A binder for this site had to cover a broad spread of aliphatic and aromatic side chains, mostly on β-strands, while accommodating the charged residues scattered around them. The target was a biotin-requiring enzyme from Bacteroidota, possibly just one domain of it. All structures and binding effects described here were predicted by computation, and none was measured.

Target sequence: MYEVTVNQHSKFKIQPDGTDATAPEATASPDITALGEGRFHVLYQHRSYQVEVVQRSAADKTFQIRVNGRLYETQVQDELDQLLASMGLQKGASAQLSEIKAPMPGLILTISVEVGQAVKKGDPLLILEAMKMENVLKSPGEGTISALAVVQGQTVEKNEVLIRFA

The starting design was an 86-residue minibinder with an N-terminal loop and two helices that met the target.

Starting sequence: HPPPISQMTPKELRELMIRFQLAEVQAAGMAFVYPFVEEKFHAQLKKEGKGPEDFDQKAFEADVQKVAQIVMKEVFKLHRRMVANQ

Each variant was made from the best design so far and compared with it. Mutations always refer to the binder.

## Q26E and E39S

With Q26E and E39S present, the binder's predicted hold on the target loosened, and neither was kept. Both sat in the first helix. Glu26 lay against target Tyr2 and Val76, as the glutamine had, but brought a charge into largely nonpolar surroundings. Ser39 traded a salt bridge with target Arg47 and a hydrogen bond to target Tyr49 for a hydrogen bond to Arg47. The binder's loop also lost contact with target Pro105, Glu157 and Lys158. Partly burying a carboxylate could have been costly, but the mutations were not separated.

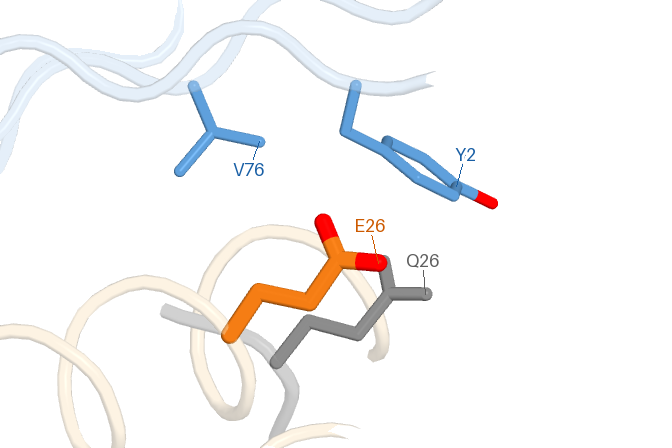
Q26E beside target Tyr2 and Val76, with the old side chain gray, the new one orange and target residues blue. Each close-up shows one of several predicted models, with close polar atoms joined by dashes; the description keeps to bonds found in a majority of the models.

## P35F

P35F improved predicted binding and was carried forward. In the first helix, the binder's Pro35 had touched target Val67 and Tyr72. Phenylalanine kept those partners and extended to target Tyr49, Asn68 and Arg70. The ring probably filled space between the tyrosines that proline could not reach. Removing a proline also restored a backbone NH, which may have steadied the helix.

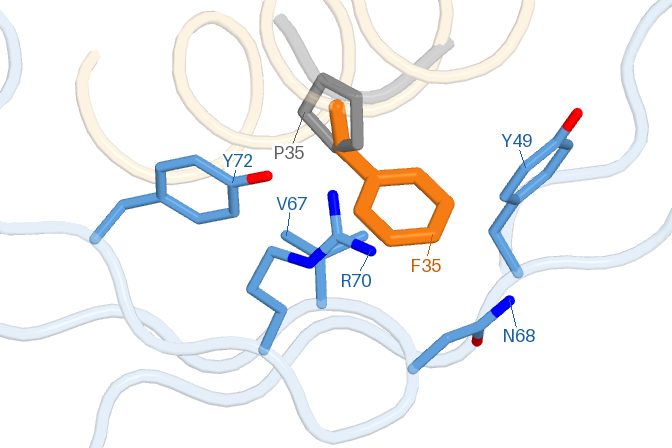
P35F with target Tyr49, Val67, Asn68, Arg70 and Tyr72.

## I70V

The computed effect of I70V on binding was negligible, so the P35F design remained the best so far. Ile70, in the binder's second helix, had rested on target Pro24. The shorter valine only grazed nearby target residues, including Ala23, Ser29 and Pro30, suggesting that the original contact contributed little.

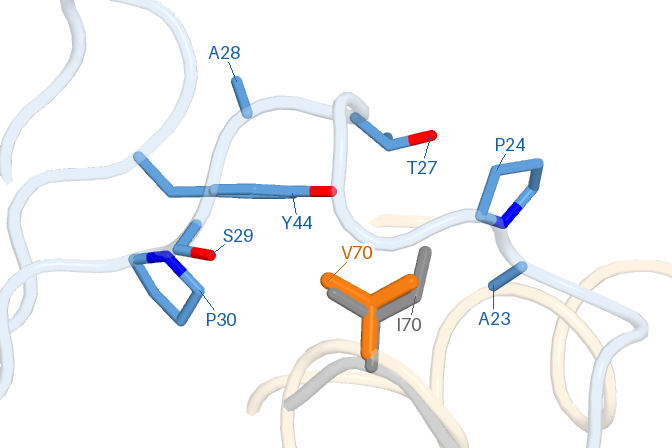
I70V near target Ala23, Pro24, Ser29, Pro30 and Tyr44.

## K73R and E74I

K73R and E74I together made no appreciable difference to predicted binding and were set aside. In the second helix, Lys73 had brushed target Asp17, and arginine came only as close to target Thr19 and Asp20, forming no salt bridge. Ile74 lay on target Ser29 and Pro30, as glutamate had. A more hydrophobic side chain thus found no new partner on this loop.

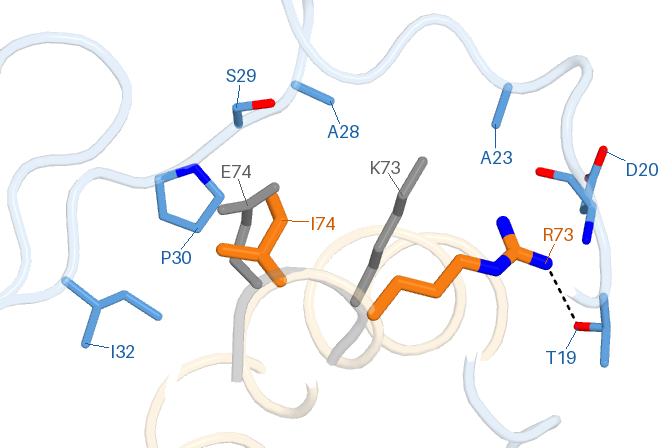
K73R and E74I near target Thr19, Asp20, Ser29, Pro30 and Ile32.

## K66G

With K66G in place, the modelled hold on the target stayed about the same, and the mutation was not kept. The binder's Lys66, in the second helix, had leaned on target Pro24, whereas glycine made no lasting contact. As with I70V, the packing against this proline appeared dispensable.

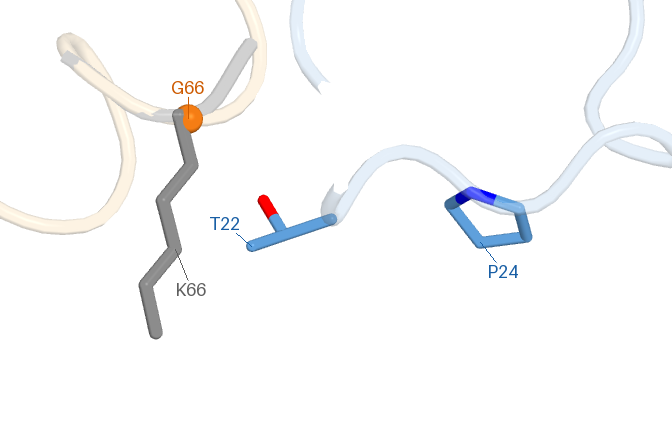
K66G near target Thr22 and Pro24.

## E74R

E74R had essentially no effect on predicted binding and was left out. The binder's Arg74 preserved the contacts with target Ser29 and Pro30 and added a hydrogen bond to the Pro30 backbone. An exposed hydrogen bond often just replaces one made with water, which may explain the result. Glutamate, isoleucine and arginine had all been accommodated here, pointing to little preference for charge.

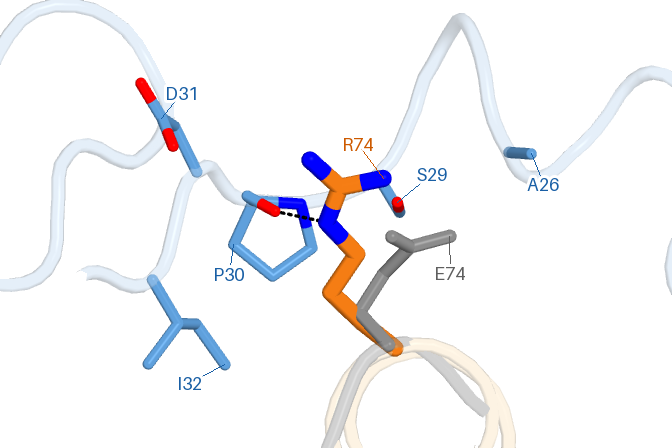
E74R beside target Ser29, Pro30, Asp31 and Ile32.

## M30F and Q69R

The predicted effect of M30F with Q69R was neutral, and the pair was not adopted. Met30, in the first helix, had packed against target Val4 and Phe12, and phenylalanine also reached target Val6 and Ile14. In the second helix, Gln69 had skimmed target Lys13 and Thr22, while arginine skimmed target Asp20, Thr22 and Ala23. The hydrophobic patch accepted a ring, but the loss of contacts from the binder's Ala31 to target Tyr72 and Glu61 to target Ser10 may have offset any benefit.

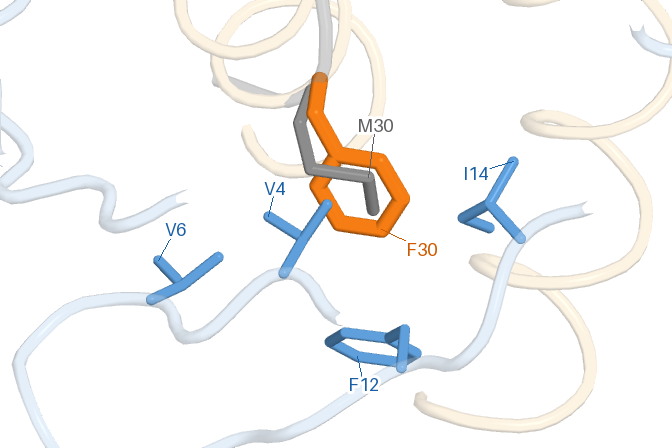
M30F with target Val4, Val6, Phe12 and Ile14.

## F32W and I70Y

F32W and I70Y left expected binding about where it was, and neither was retained. Trp32, in the first helix, kept phenylalanine's contacts with target Val42, Tyr44 and Tyr49 and added target Pro30 and Val51. Tyr70 spread from target Pro24 to Ala23 and Ser29, hydrogen bonding to the serine's side chain and backbone. The binder's Phe36 lost touch with target Gln45. The contacts did not explain why so much added packing brought no gain.

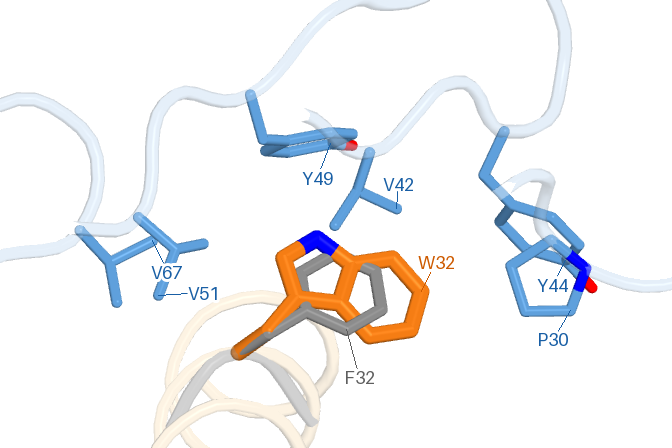
F32W with target Pro30, Val42, Tyr44, Tyr49, Val51 and Val67.

## E39V

With E39V present, the predicted grip on the target held steady, and the mutation was not taken up. The binder's Glu39 had formed a salt bridge with target Arg47, and valine had no consistent partner. That ion pair therefore seemed expendable. This shifted suspicion for the first variant's decline toward Q26E, although that variant had a serine at 39 and still carried Pro35.

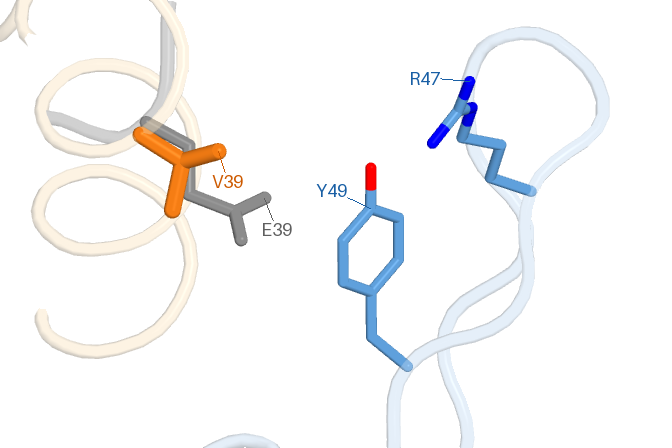
E39V near target Arg47 and Tyr49.

## S6E and E38Q

S6E with E38Q did not noticeably change computed binding, and both were dropped. In the binder's loop, Glu6 kept serine's backbone hydrogen bond with target Lys158 and added packing and a salt bridge to that lysine. In the first helix, Gln38 reduced a salt bridge with target Arg70 to a hydrogen bond while still bonding to target Tyr72. The gain and loss may have cancelled, or both may have been small.

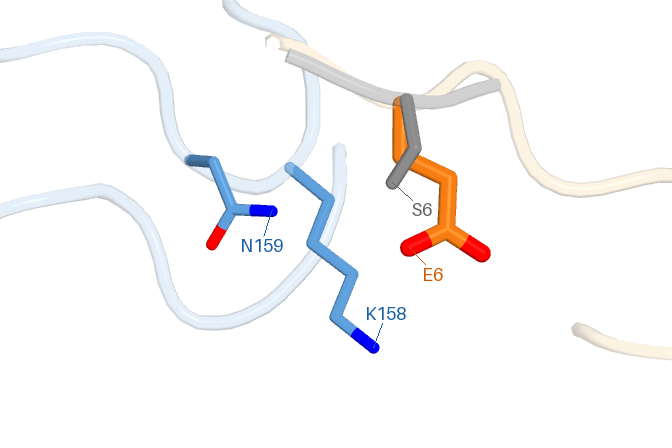
S6E beside target Lys158 and Asn159.

## L13F and Q26M

The modelled effect of L13F and Q26M on binding was about nil, and the best design so far stayed as it was. Both lay in the first helix. Phe13 kept leucine's contact with target Pro105 and reached target Met131. Met26 added target Ile14 to glutamine's partners, Tyr2 and Val76. Its tolerance fitted the idea that this nonpolar spot suited uncharged side chains better than glutamate, though greater hydrophobicity brought no evident reward.

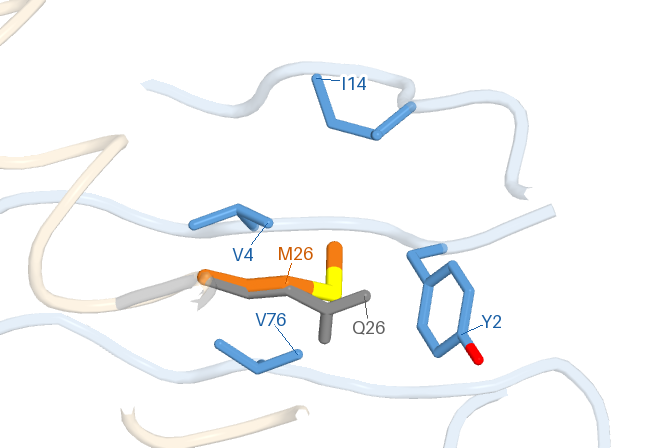
Q26M with target Tyr2, Val4, Ile14 and Val76.

## S6Y and A31F

S6Y with A31F severely impaired predicted binding, and the pair was discarded. The variant could not be placed reliably on the target, so its contacts were unknown. Previously, the binder's Ser6 had bonded to target Lys158 through its backbone, and Ala31, in the first helix, had sat against target Ile65 and Tyr72. Position 6 had already accepted glutamate, so the likelier cause was a phenyl ring forced into space that fitted a methyl group. No variant tested A31F alone.

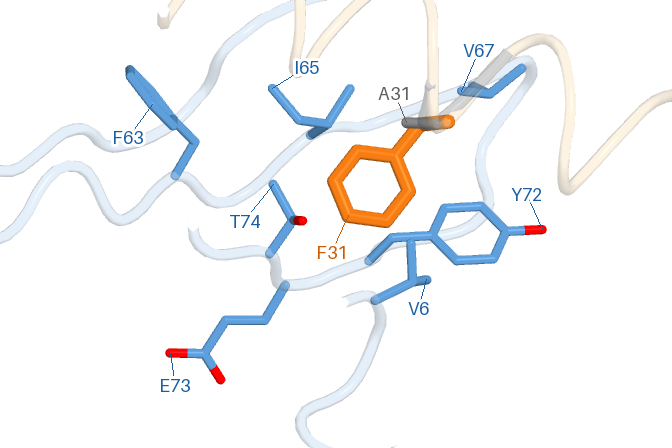
A31F near target Val6, Phe63, Ile65, Val67, Tyr72 and Thr74.

## L13M and M30L

With L13M and M30L present, the predicted hold on the target tightened, and both were carried forward alongside P35F. The direct partners were unchanged: target Pro105 for position 13, and target Val4 and Phe12 for position 30. Elsewhere, the binder's Ala27 gained contact with target Ile65, and its Phe76 with target Ile14. The exchange of flexible methionine and branched leucine may have let the helices settle more closely, but neither mutation could be credited alone.

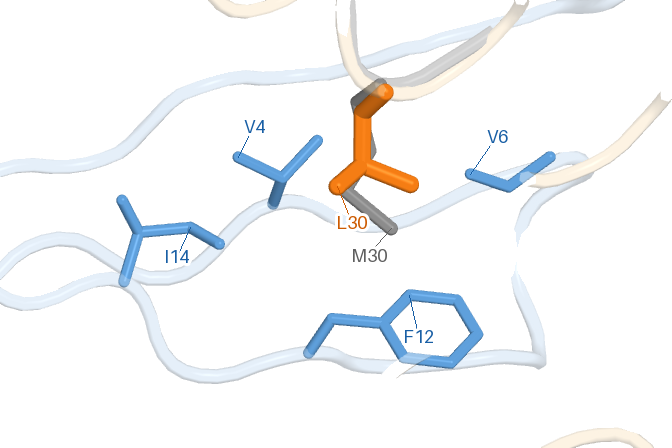
M30L with target Val4, Val6, Phe12 and Ile14.

## A23S and L78K

A23S and L78K had no clear effect on predicted binding and were not kept. Ser23, in the first helix, stayed against target Phe63 and Val76 and added a hydrogen bond to target Lys61. In the second helix, Lys78 gave up leucine's packing on target Ile32, Ala34 and Phe40 for a hydrogen bond to the backbone of target Pro30. The binder's Arg19 gained a salt bridge with target Asp78, although it also approached the like-charged target Lys61. New polar contacts may have balanced the lost packing.

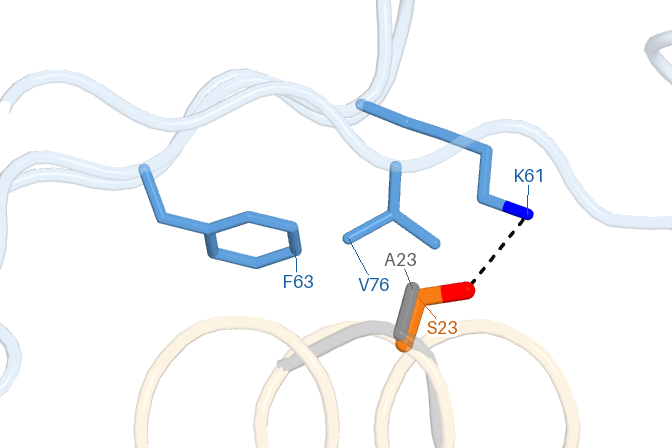
A23S with target Lys61, Phe63 and Val76.

## F20L and V25L

The expected effect of F20L and V25L on binding was neutral, and neither was adopted. In the first helix, Phe20 had touched target Arg56, Ser57, Ala58, Lys61, Phe63, Met131 and Met133, of which leucine retained only Ala58 and Lys61. Leu25 rested on target Phe40, as valine had, while the binder's Leu78 lost target Ala34 and Phe40. The binder's Met13 picked up target Met131, but the contacts did not account for how little the losses mattered.

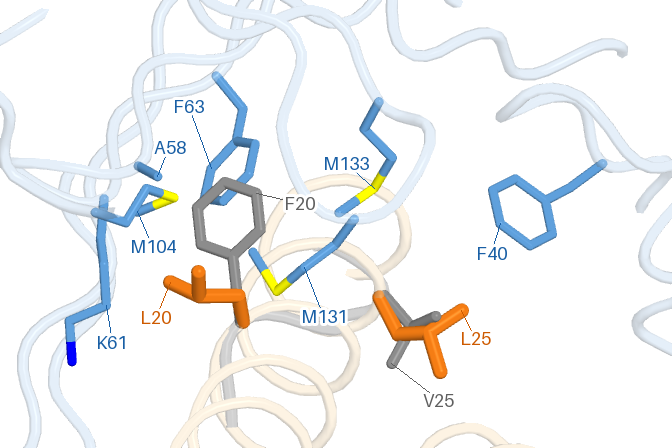
F20L and V25L with target Phe40, Ala58, Lys61, Phe63, Met131 and Met133.

## M8W and E24Q

M8W with E24Q weakened predicted binding, and both were dropped. In the binder's loop, Trp8 added target Met104 to methionine's partners, Pro105 and Lys158, but the backbone hydrogen bond from the binder's Ser6 to Lys158 disappeared. In the first helix, Gln24 still lay on target Val53 and Phe63 but offered target Arg56 a hydrogen bond in place of a salt bridge. A displaced loop, the missing charge or both could have been responsible.

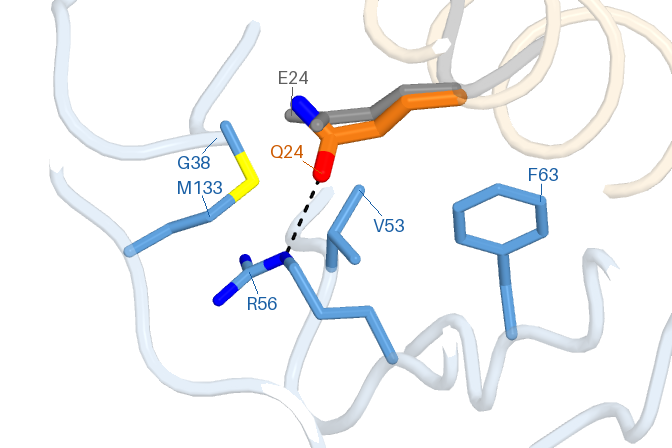
E24Q with target Val53, Arg56, Phe63 and Met133.

## I5K and Q7K

With I5K and Q7K in the binder's loop, the computed hold on the target was about the same, so they were not retained. Ile5 had lacked a stable partner, whereas lysine packed against target Glu160 and formed a salt bridge with it. Lys7, like glutamine, only brushed target Glu157. The charges suited this acidic patch, but exposure to water probably limited their value.

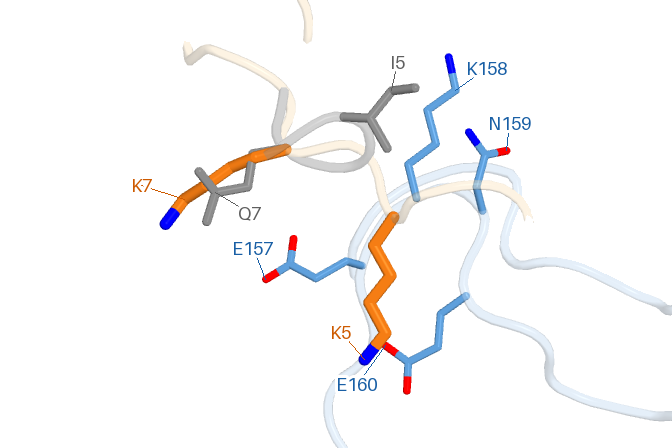
I5K and Q7K near target Glu157, Lys158, Asn159 and Glu160, with the old binder laid onto the new pose.

## I5K

I5K alone made no real difference to predicted binding and was not kept. Like isoleucine, the binder's Lys5 made no persistent contact. The salt bridge with target Glu160 did not recur, suggesting that it had been a fragile interaction.

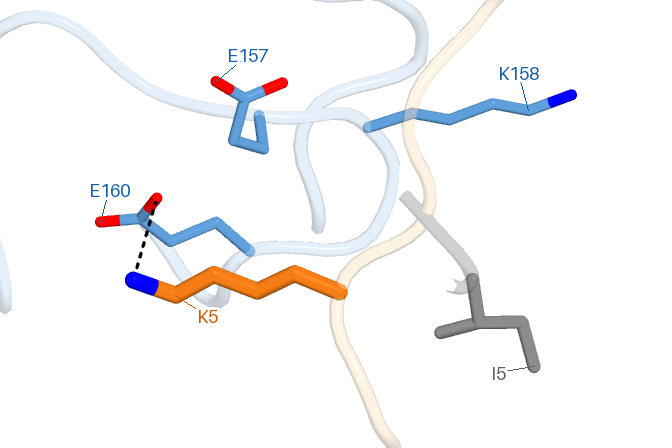
I5K near target Glu157, Lys158 and Glu160, with the old binder laid onto the new pose.

## The resulting design and the site's preferences

The best design overall carried L13M, M30L and P35F. It was predicted to bind better than the starting design, and its interface was modelled with confidence.

Final sequence: HPPPISQMTPKEMRELMIRFQLAEVQAAGLAFVYFFVEEKFHAQLKKEGKGPEDFDQKAFEADVQKVAQIVMKEVFKLHRRMVANQ

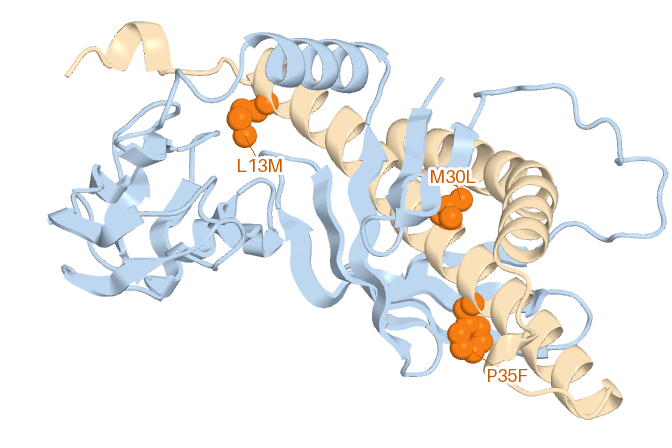
The whole final complex, with the target pale blue, the binder pale orange and side chains that differ from the start as orange spheres.

The predictions favored a closely fitted, mostly hydrophobic first helix. The clearest preference was for phenylalanine over proline at binder position 35, among target Tyr49, Val67 and Tyr72. Met13 against target Pro105 and Leu30 against target Val4 and Phe12 were favored as a pair. Aromatic residues at binder positions 20, 32, 34 and 36 supplied further packing, although position 20 tolerated leucine alongside V25L. The second helix covered target Phe12, Ile14 and Pro30 with the binder's Val64, Met72, Phe76 and Val71.

On the evidence of paired mutations, the predictions also favored keeping binder position 31 small, position 26 uncharged, Glu24 opposite target Arg56, and Met8 in a loop whose backbone bonded to target Lys158. Bulk at 31 was the chief thing to avoid, followed by a carboxylate at 26 and the combination of tryptophan at 8 with a neutral residue at 24. Changes at binder positions 5, 7, 66, 69, 70, 73 and 74 offered little, as extra salt bridges and hydrogen bonds around the rim brought no predicted gain.